# Designing a minibinder for a Ty1/copia-type reverse transcriptase domain protein

The target is the reverse transcriptase Ty1/copia-type domain-containing protein from *Lentinus tigrinus*.

Target sequence: MSASASSISTAPRTYDPSDFPKEVDEIVPQGPRPTRAYGIIIDQECIRRRAMILLKEEGQDPAQMDPKELRKTMMDFTVTTISDDVYYEVPGLPRFRRNLILMDGSKGTYLLVFKDDSSYVAMKSHLDPEDVKKAKKFLGLHRQAAKWHNVTGAVY

Starting binder sequence: RLDFREIVDFIAEVFYESGDLGDDRVEEVLDEVLEEFGIDPNSDDVRVIRLQVKIIRRRLRKFERR

Folding the sequences together gives this model.
């Protein structure tokens, strides 16, 4: 509509290429990798639930899918985009990089990060507790408390 | 080896550059992905990637409507 309407919209576009960091290695080498991160755990059940919602929205019955294709949908693609879905749903969350850290590769668990110690921006960006609550509700994780974790895994 | 994160990002970029989220775009975008990443059109991955193109298009349509 008008230019004033566009200036009022503060929701980031989840899939705008300018919102993604350039090559992760090009951005990350200027600062230390996180060692402490504040967030919530994303487990395989959470990933599965997201995948089922996405498949249902596309009219795809999981029971009719080749099991290999279903596995790739869940483990390779849904994991890759789950943080984007959260930021689309809860646009007030700080977005300073890709916000997913591998926690346990053998169990396929990740940390969805709201703050971390990798940079001033990552540590000091405003984090509204209501936005954290919305993210947890969106993912079906309302019982989990966000907390600080020691982290060593790859950042996504 | 396939970097699924890069595939997702590329799909979104292609949709964003054209601004066209129509139903006919799914196969066009899929073809661009297959070319960009060197994916055999007969690969087992093609159906999964097509599904991702559809999913990403739906996310972008929802974003535009807000």
């Amino acid at each position: 509509m008008s230019a004033s309407a566009s200036s009022i919209s503060t929701a980031p576009r989840t899939y705008d290429p300018s919102d993604f960091p350039k090559e992760v290695d090009e951005i990350v080498p200027q600062g230390p990798r996180p060692t402490r991160a504040y967030g919530i755990i994303i487990d395989q059940e959470c990933i599965r639930r997201r995948a089922m919602i996405l498949l249902k929205e596309e009219g795809q019955d999981p029971a009719q899918m080749d099991p290999k294709e279903l596995r790739k949908t869940m483990m390779d693609f849904t994991v890759t985009t789950i943080s984007d879905d959260v930021y689309y749903e809860v646009p007030g969350l700080p977005r300073f990089r890709r916000n997913l850290i591998l926690m346990d590769g053998s169990k396929g668990t990740y940390l969805l990060v709201f703050k971390d110690d990798s940079s001033y921006v990552a540590m000091k960006s405003h984090l509204d507790p209501e936005d954290v609550k919305k993210a947890k509700k969106f993912l079906g994780l309302h019982r989990q408390a966000a907390k600080w974790h020691n982290v060593t895994g790859a950042v996504y | 080896r396939l970097d699924f994160r890069e595939i997702v990002d590329f799909i979104a970029e292609v949709f964003y550059e054209s601004g066209d989220l129509g139903d006919d775009r799914v196969e066009e975008v899929l073809d661009e992905v297959l070319e960009e990443f060197g994916i055999d059109p007969n690969s087992d991955d093609v159906r999964v990637i097509r599904l991702q193109v559809k999913i990403i298009r739906r996310r972008l349509r929802k974003f535009e409507r807000r």

Every structure and every change in binding described here is a computed prediction, not a measurement.

## Helices 1 and 3

As a variant of the starting binder, our first parent, the design with F4Y and R47S is predicted to bind about equally well. In helix 1, Tyr4 lies against the target's Asp76 and Phe77 as Phe4 does, and its hydroxyl adds a hydrogen bond to Asp76. In helix 3, Ser47 replaces a salt bridge to target Glu69 with a hydrogen bond, and the binder moves somewhat. The effects may cancel, or both may be small. Neither mutation is kept.

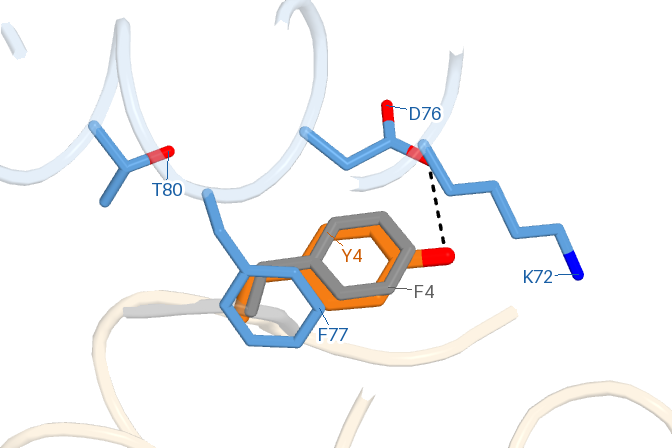
F4Y near target Lys72, Asp76, Phe77 and Thr80, with the old side chain in gray, the new one in orange and target residues in blue. Dashes in these pictures mark polar contacts in a single prediction; the text counts only contacts that most of the models share.

With R59M and L60W installed, the model gives an inferior binder. The parent's Arg59, in helix 3, hydrogen-bonds to target Thr81 and forms a salt bridge with Asp85. Methionine lies against both, plus target Leu54 and Tyr88, but cannot pair with a charge. Next door, Leu60 rests on the target's Tyr15, whereas the bulkier Trp60 only grazes its Arg13 and Tyr88. Either loss could matter, and the parent stays.

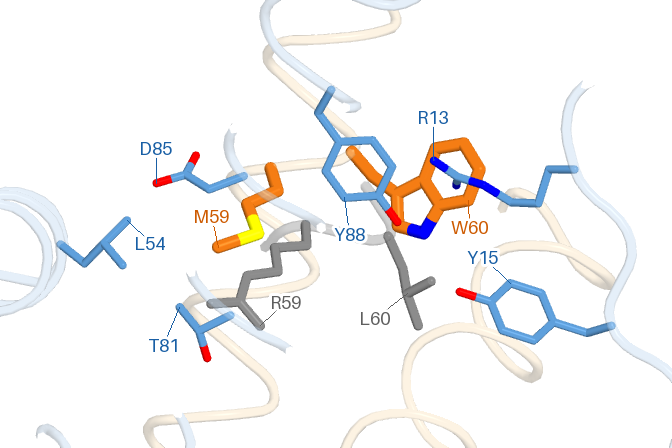
R59M and L60W with target Arg13, Tyr15, Leu54, Thr81, Asp85 and Tyr88.

As a result of A12G and Y16N, predicted affinity holds roughly level. In the parent, these helix 1 positions touch the target's Tyr15 and Pro17, respectively, and neither replacement keeps a lasting contact. This suggests that the original contacts contribute little. The mutations are not carried forward.

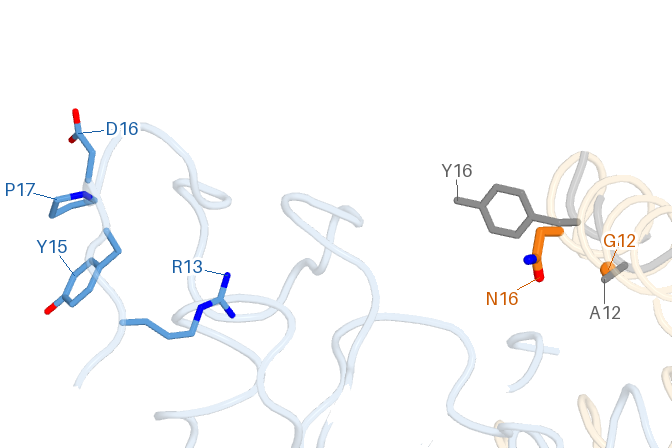
Y16N and A12G beside target Arg13, Tyr15, Asp16 and Pro17.

The combination of R5Y and R47F seems to hurt predicted binding badly. Binder Arg5 lies against target Thr80 and Arg98, so removing its positive charge might look helpful, while Arg47 pairs with target Glu69. With rings at both positions, however, the binder cannot be placed reliably. We have no new contacts to read and cannot tell which mutation is responsible, so both are dropped.

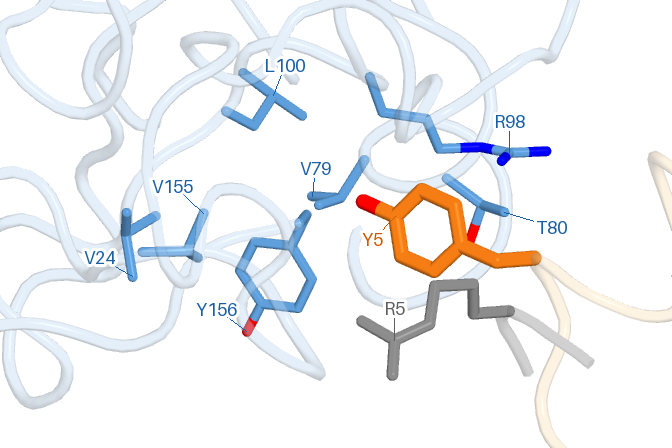
R5Y and the surrounding target residues, including Val79, Thr80, Arg98 and Tyr156.

## Along helix 3

One would expect the L51F variant to bind the target far more weakly than the parent. Binder Leu51 sits against the target's Leu55 and Glu58, and with phenylalanine there the model finds no dependable arrangement for the complex. Both side chains are hydrophobic, so shape is the likely problem: a rigid ring may not fit where a branched chain does. Leu51 stays.

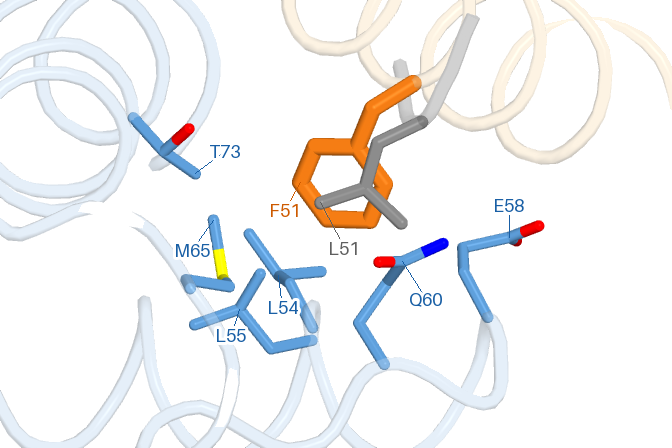
L51F among target Leu54, Leu55, Glu58, Gln60, Met65 and Thr73.

As a variant of the parent, R59K is predicted to be a much stronger binder. Lysine preserves the salt bridge to target Asp85, gives up the hydrogen bond to Thr81, and instead hydrogen-bonds to Tyr15 while lying against Tyr15 and Leu54. The binder resettles, and its Leu51 and Ile55 leave target Glu58. A slimmer positive side chain probably suits this spot better than arginine's broad guanidinium group. This design becomes the parent.

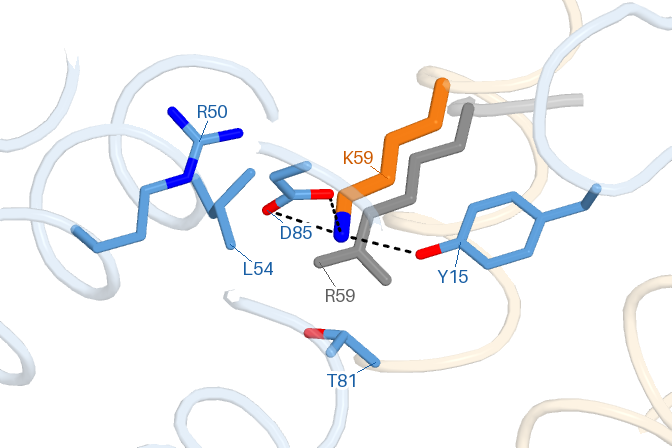
R59K with target Tyr15, Arg50, Leu54, Thr81 and Asp85.

With K59R and E64A installed, the binder is expected to prove inferior. The restored Arg59 still pairs with target Asp85 and now meets Tyr88, but loses lysine's contacts with Tyr15 and Leu54. Just past helix 3, Glu64 has no lasting partner, whereas Ala64 nestles against target Tyr15 and Phe20. As the binder moves, its Tyr16, Gly19 and Leu21 also engage that patch. Given the previous design, the return to arginine is the likelier cause of the decline. The parent is unchanged.

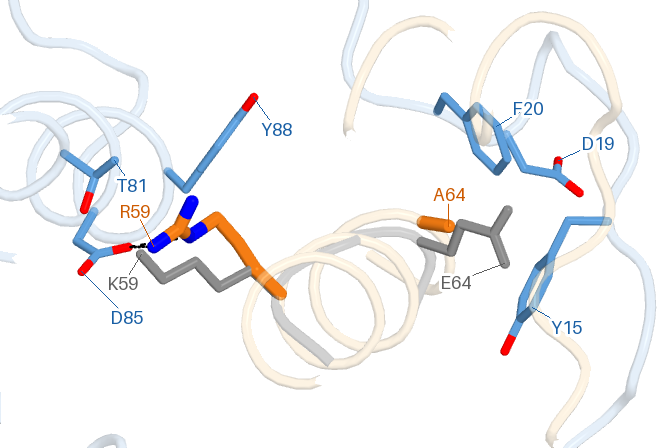
K59R and E64A near target Tyr15, Phe20, Thr81, Asp85 and Tyr88, with the old binder overlaid on the new pose.

As a result of K54M, predicted affinity decreases sharply. The binder's Lys54 lies against target Glu58, but Met54 turns up against Thr73 and Phe77, with the binder docked in a different way. Lysine near an acidic residue may help set the position of helix 3, while methionine may favor a competing hydrophobic contact. Lys54 is retained.

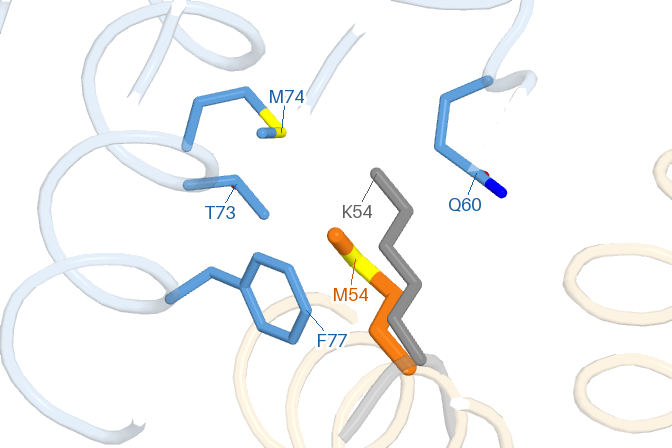
K54M near target Gln60, Thr73, Met74 and Phe77, with the old binder overlaid on the new pose.

## The end of helix 1 and the following loop

The D20N change seems to do essentially nothing to predicted binding. This binder loop position has no persistent contact with the target as either aspartate or asparagine, although the binder's placement changes somewhat. Its charge appears unimportant in this parent, and the mutation is set aside.

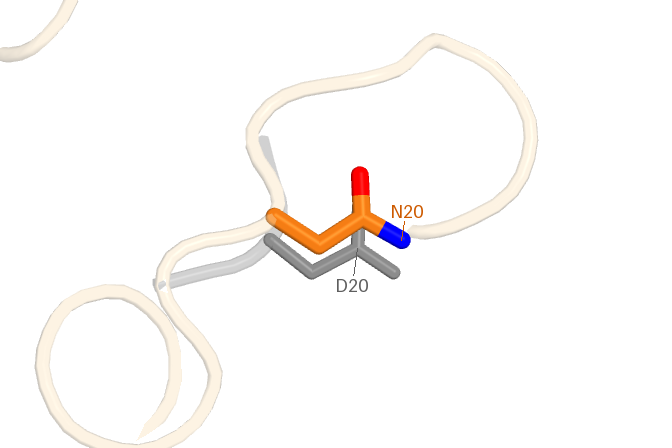
D20N, with no target residue close enough to be drawn.

One would expect the variant with Y16R and E64A to bind more tightly than the parent. Where Tyr16 touches target Pro17, Arg16 lies along Phe20, hydrogen-bonds to the backbone of Pro21 and forms a salt bridge with Glu23. Ala64 again settles against target Tyr15 and Phe20, an aromatic surface that plausibly suits a methyl group better than a carboxylate.

The binder's loop joins in: Gly19 makes a backbone hydrogen bond with target Tyr15, and Leu21 meets both rings. Similar loop contacts appeared in the earlier E64A design, hinting that alanine permits them, but neither mutation has been isolated. Both enter the new parent.

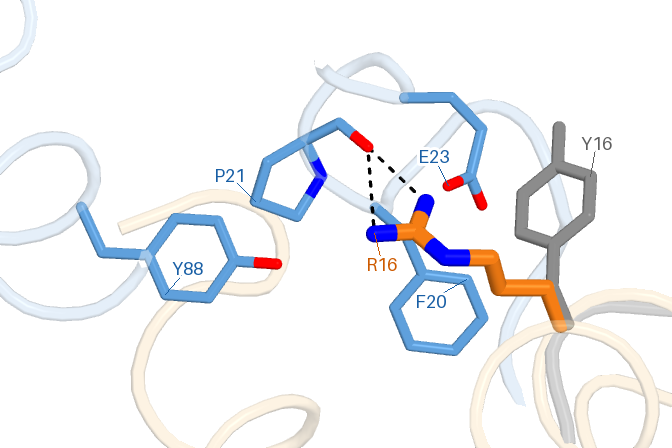
Y16R with target Phe20, Pro21, Glu23 and Tyr88, with the old binder overlaid on the new pose.

As a variant of this parent, the design with L21Q and Q52S is a weaker binder in the model. Leu21 covers target Tyr15 and Phe20 and shares a backbone hydrogen bond with Arg13. Polar Gln21 keeps none of this, and binder Gly19 loses its bond to Tyr15. In helix 3, Ser52 still touches target Phe77, as Gln52 does. The loosened loop is the more visible explanation, though Q52S may contribute. Neither is kept.

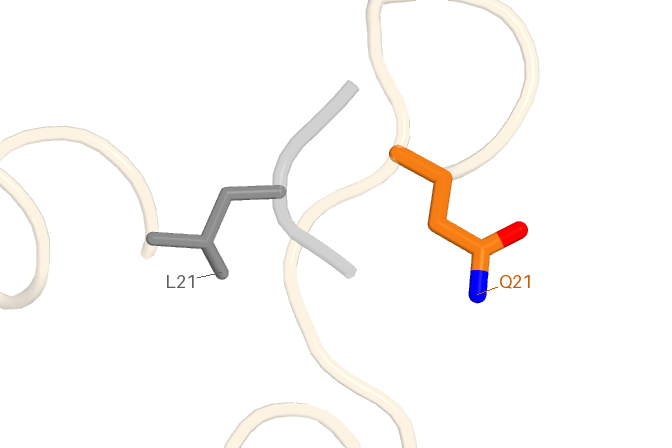
L21Q, with the old binder overlaid on the new pose and no target residue close enough to be drawn.

## Around target Phe77, Glu69 and Asp85

With F37L and Q52H installed, the binder is predicted to prove far inferior. Position 37, in helix 2, has no regular contact with the target before or after. His52 keeps glutamine's contact with target Phe77 and adds a hydrogen bond to Thr73. Yet the binder slides, its Phe4 leaving Phe77 and its Leu21 leaving Phe20, while its Ile55 and Ile56 move onto Phe77. Histidine might disturb the fit, or Leu37 the binder's own fold, but the contacts do not settle which. The parent stands.

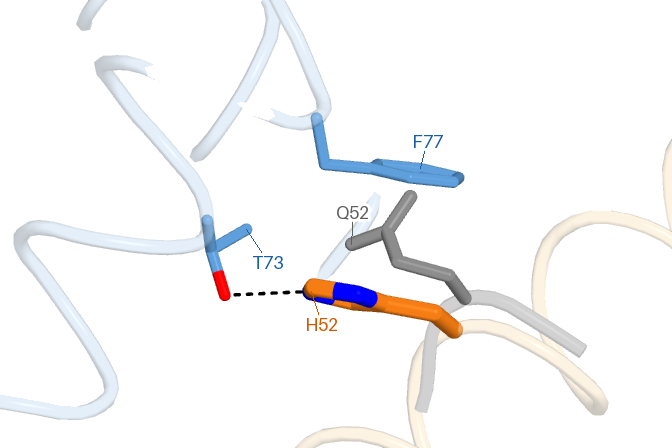
Q52H beside target Thr73 and Phe77.

As a result of R47K, predicted affinity stays about where it is. Lys47, near the start of helix 3, still lies against target Glu69 but lacks arginine's salt bridge. Together with the earlier serine design, this suggests that the bridge is dispensable. Arg47 remains in the parent.

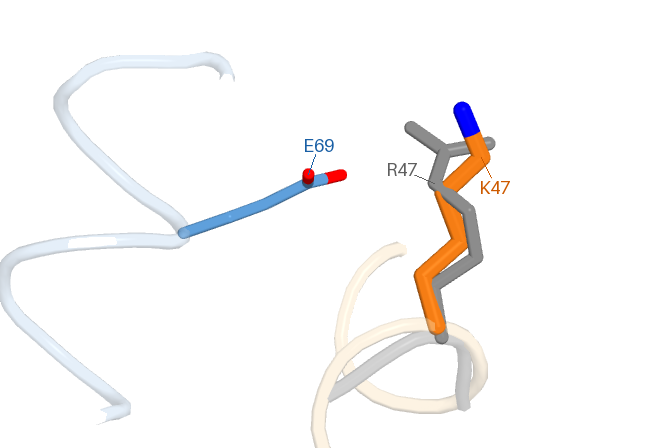
R47K next to target Glu69.

The pairing of D20R and F63R seems to help predicted binding. In this parent, loop residue Asp20 has a salt bridge to target Arg13, while Arg20 only brushes Thr14. At the end of helix 3, Phe63 rests against target Pro21, Tyr88 and Glu89. Arg63 keeps the contacts with Pro21 and Tyr88 and adds a salt bridge to Asp85, plausibly because arginine offers both a flat face and a charge.

Elsewhere, binder Ile7 reaches target Phe77, and binder Lys62 switches its salt bridge from Glu89 to Glu57. F63R is the more obvious source of the gain, but it is not tested alone. Both mutations are carried into the new parent.

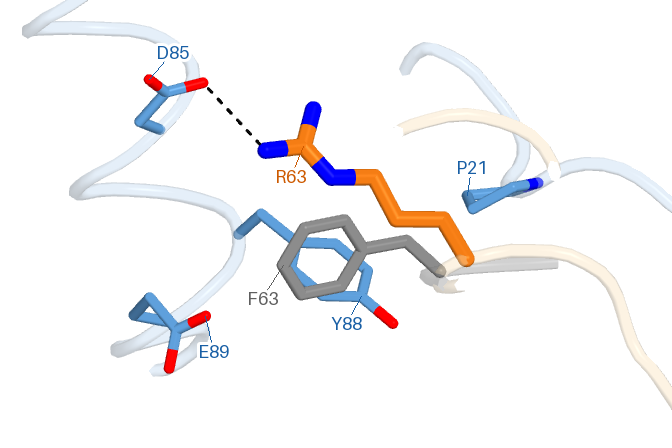
F63R with target Pro21, Asp85, Tyr88 and Glu89.

## The Phe20 patch and the Asp85 site

One would expect the variant with L21Q and D44P to bind more weakly than the parent. Position 44, at the start of helix 3, only skims target Glu69 with either side chain. Gln21 again abandons the target's Tyr15 and Phe20, and as the binder moves, it loses the salt bridges from its Asp9 to Arg98 and from its Arg16 to Glu23. Two setbacks involving L21Q suggest that the loop needs its hydrophobic anchor, although each includes another mutation. We keep the parent.

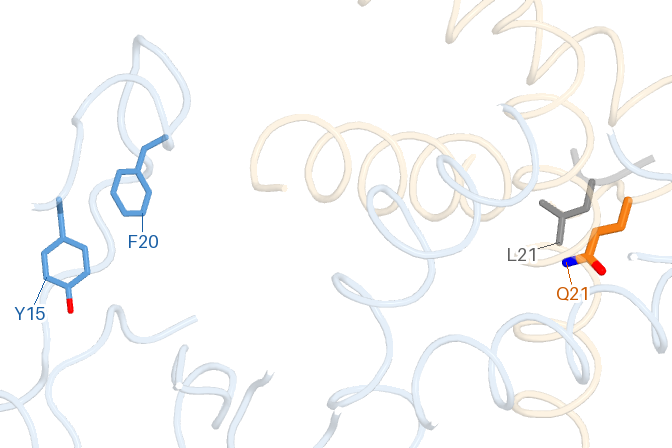
L21Q beside target Tyr15 and Phe20.

As a variant of the parent, K59N is predicted to be a far weaker binder. Here Lys59 lies against target Leu54 and pairs with Asp85. Short, neutral Asn59 makes only glancing contact with target Thr81, Asp84 and Asp85, and the displaced binder loses Gly19's backbone bond to Tyr15. Across all the variants at position 59, the site appears to favor reach, positive charge and a narrow tip together. Lys59 stays.

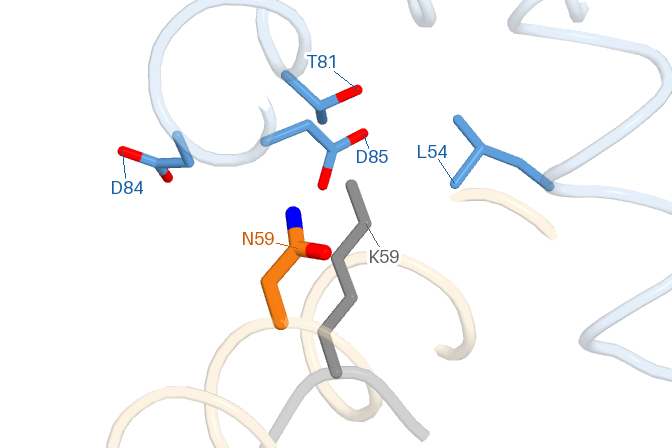
K59N with target Leu54, Thr81, Asp84 and Asp85.

With R63P installed, the model yields an inferior binder. Pro63 makes a backbone hydrogen bond to target Tyr88, but arginine's contact with Pro21 and salt bridge to Asp85 are gone. Binder Arg16 also lets go of target Phe20 and Glu23. Proline may distort the end of helix 3 as well, so the cost cannot be assigned to charge alone. Arg63 is kept.

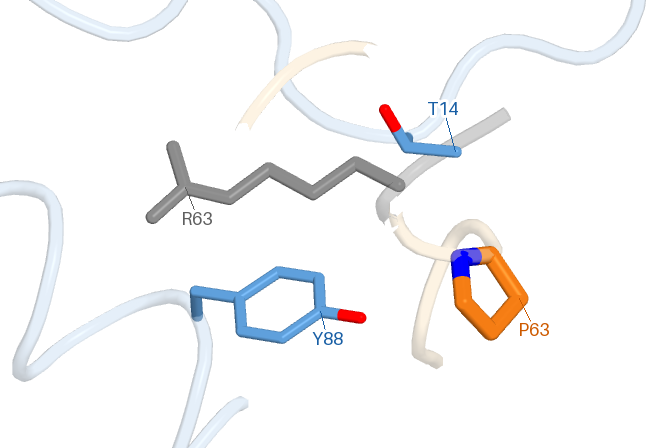
R63P near target Thr14 and Tyr88, with the old binder overlaid on the new pose.

As a result of R16M, predicted affinity is largely unchanged. Met16, in helix 1, still lies on target Phe20 but cannot form the salt bridge with Glu23. That bridge therefore seems to add little, and a long, flexible side chain may be enough. The parent keeps Arg16.

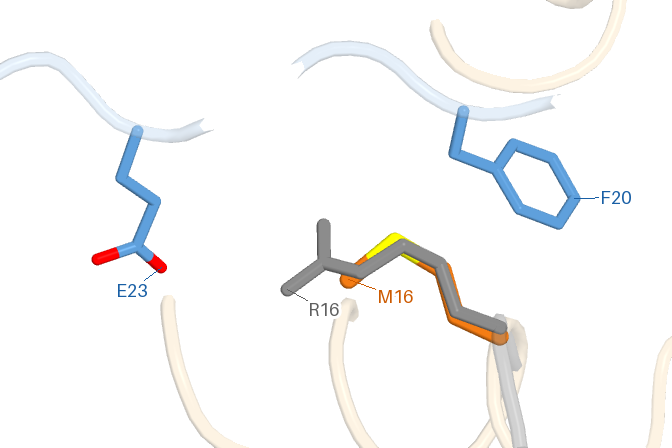
R16M with target Phe20 and Glu23.

## What this target wants

The best design carries Y16R, D20R, R59K, F63R and E64A. It is predicted to bind far better than the starting binder, with a confidently modelled interface.

Final binder sequence: RLDFREIVDFIAEVFRESGRLGDDRVEEVLDEVLEEFGIDPNSDDVRVIRLQVKIIRRKLRKRARR

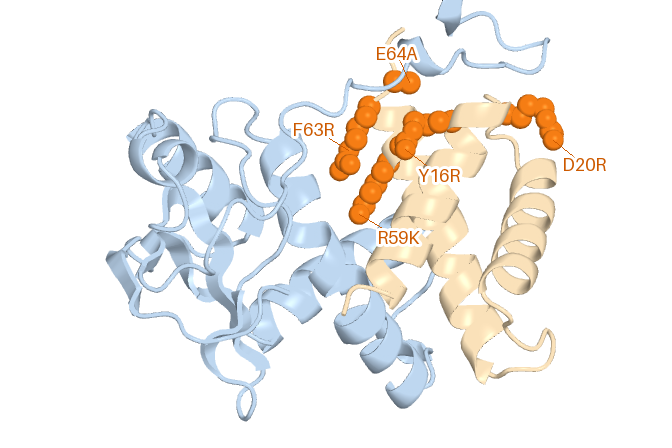
The whole final complex, with the target in pale blue, the binder in pale orange and the side chains that differ from the start as orange spheres.

The predictions favor positive side chains around target Asp85. The clearest case is lysine at binder position 59, which also lies against target Leu54. Arg63 joins it at Asp85 while resting on Pro21 and Tyr88. Further along the target surface, binder Lys54, Arg58 and Lys62 face the acidic pair Glu57 and Glu58, though only Lys54 is tested.

They also favor nonpolar cover for the target's aromatic residues. Binder Leu21 and Ala64 meet Tyr15 and Phe20, supported by Gly19's backbone bond and a long side chain at position 16. Binder Phe4, Ile7, Val8, Val48 and Gln52 surround target Phe77, an arrangement seen in the model but only partly probed. The salt bridges from binder positions 16 and 47 appear optional.

The predictions argue against phenylalanine at binder position 51, methionine at 54, arginine or asparagine at 59, and proline at 63. L21Q is probably worth avoiding too, as are the pairs R59M with L60W, R5Y with R47F, and F37L with Q52H, whose individual effects remain unresolved.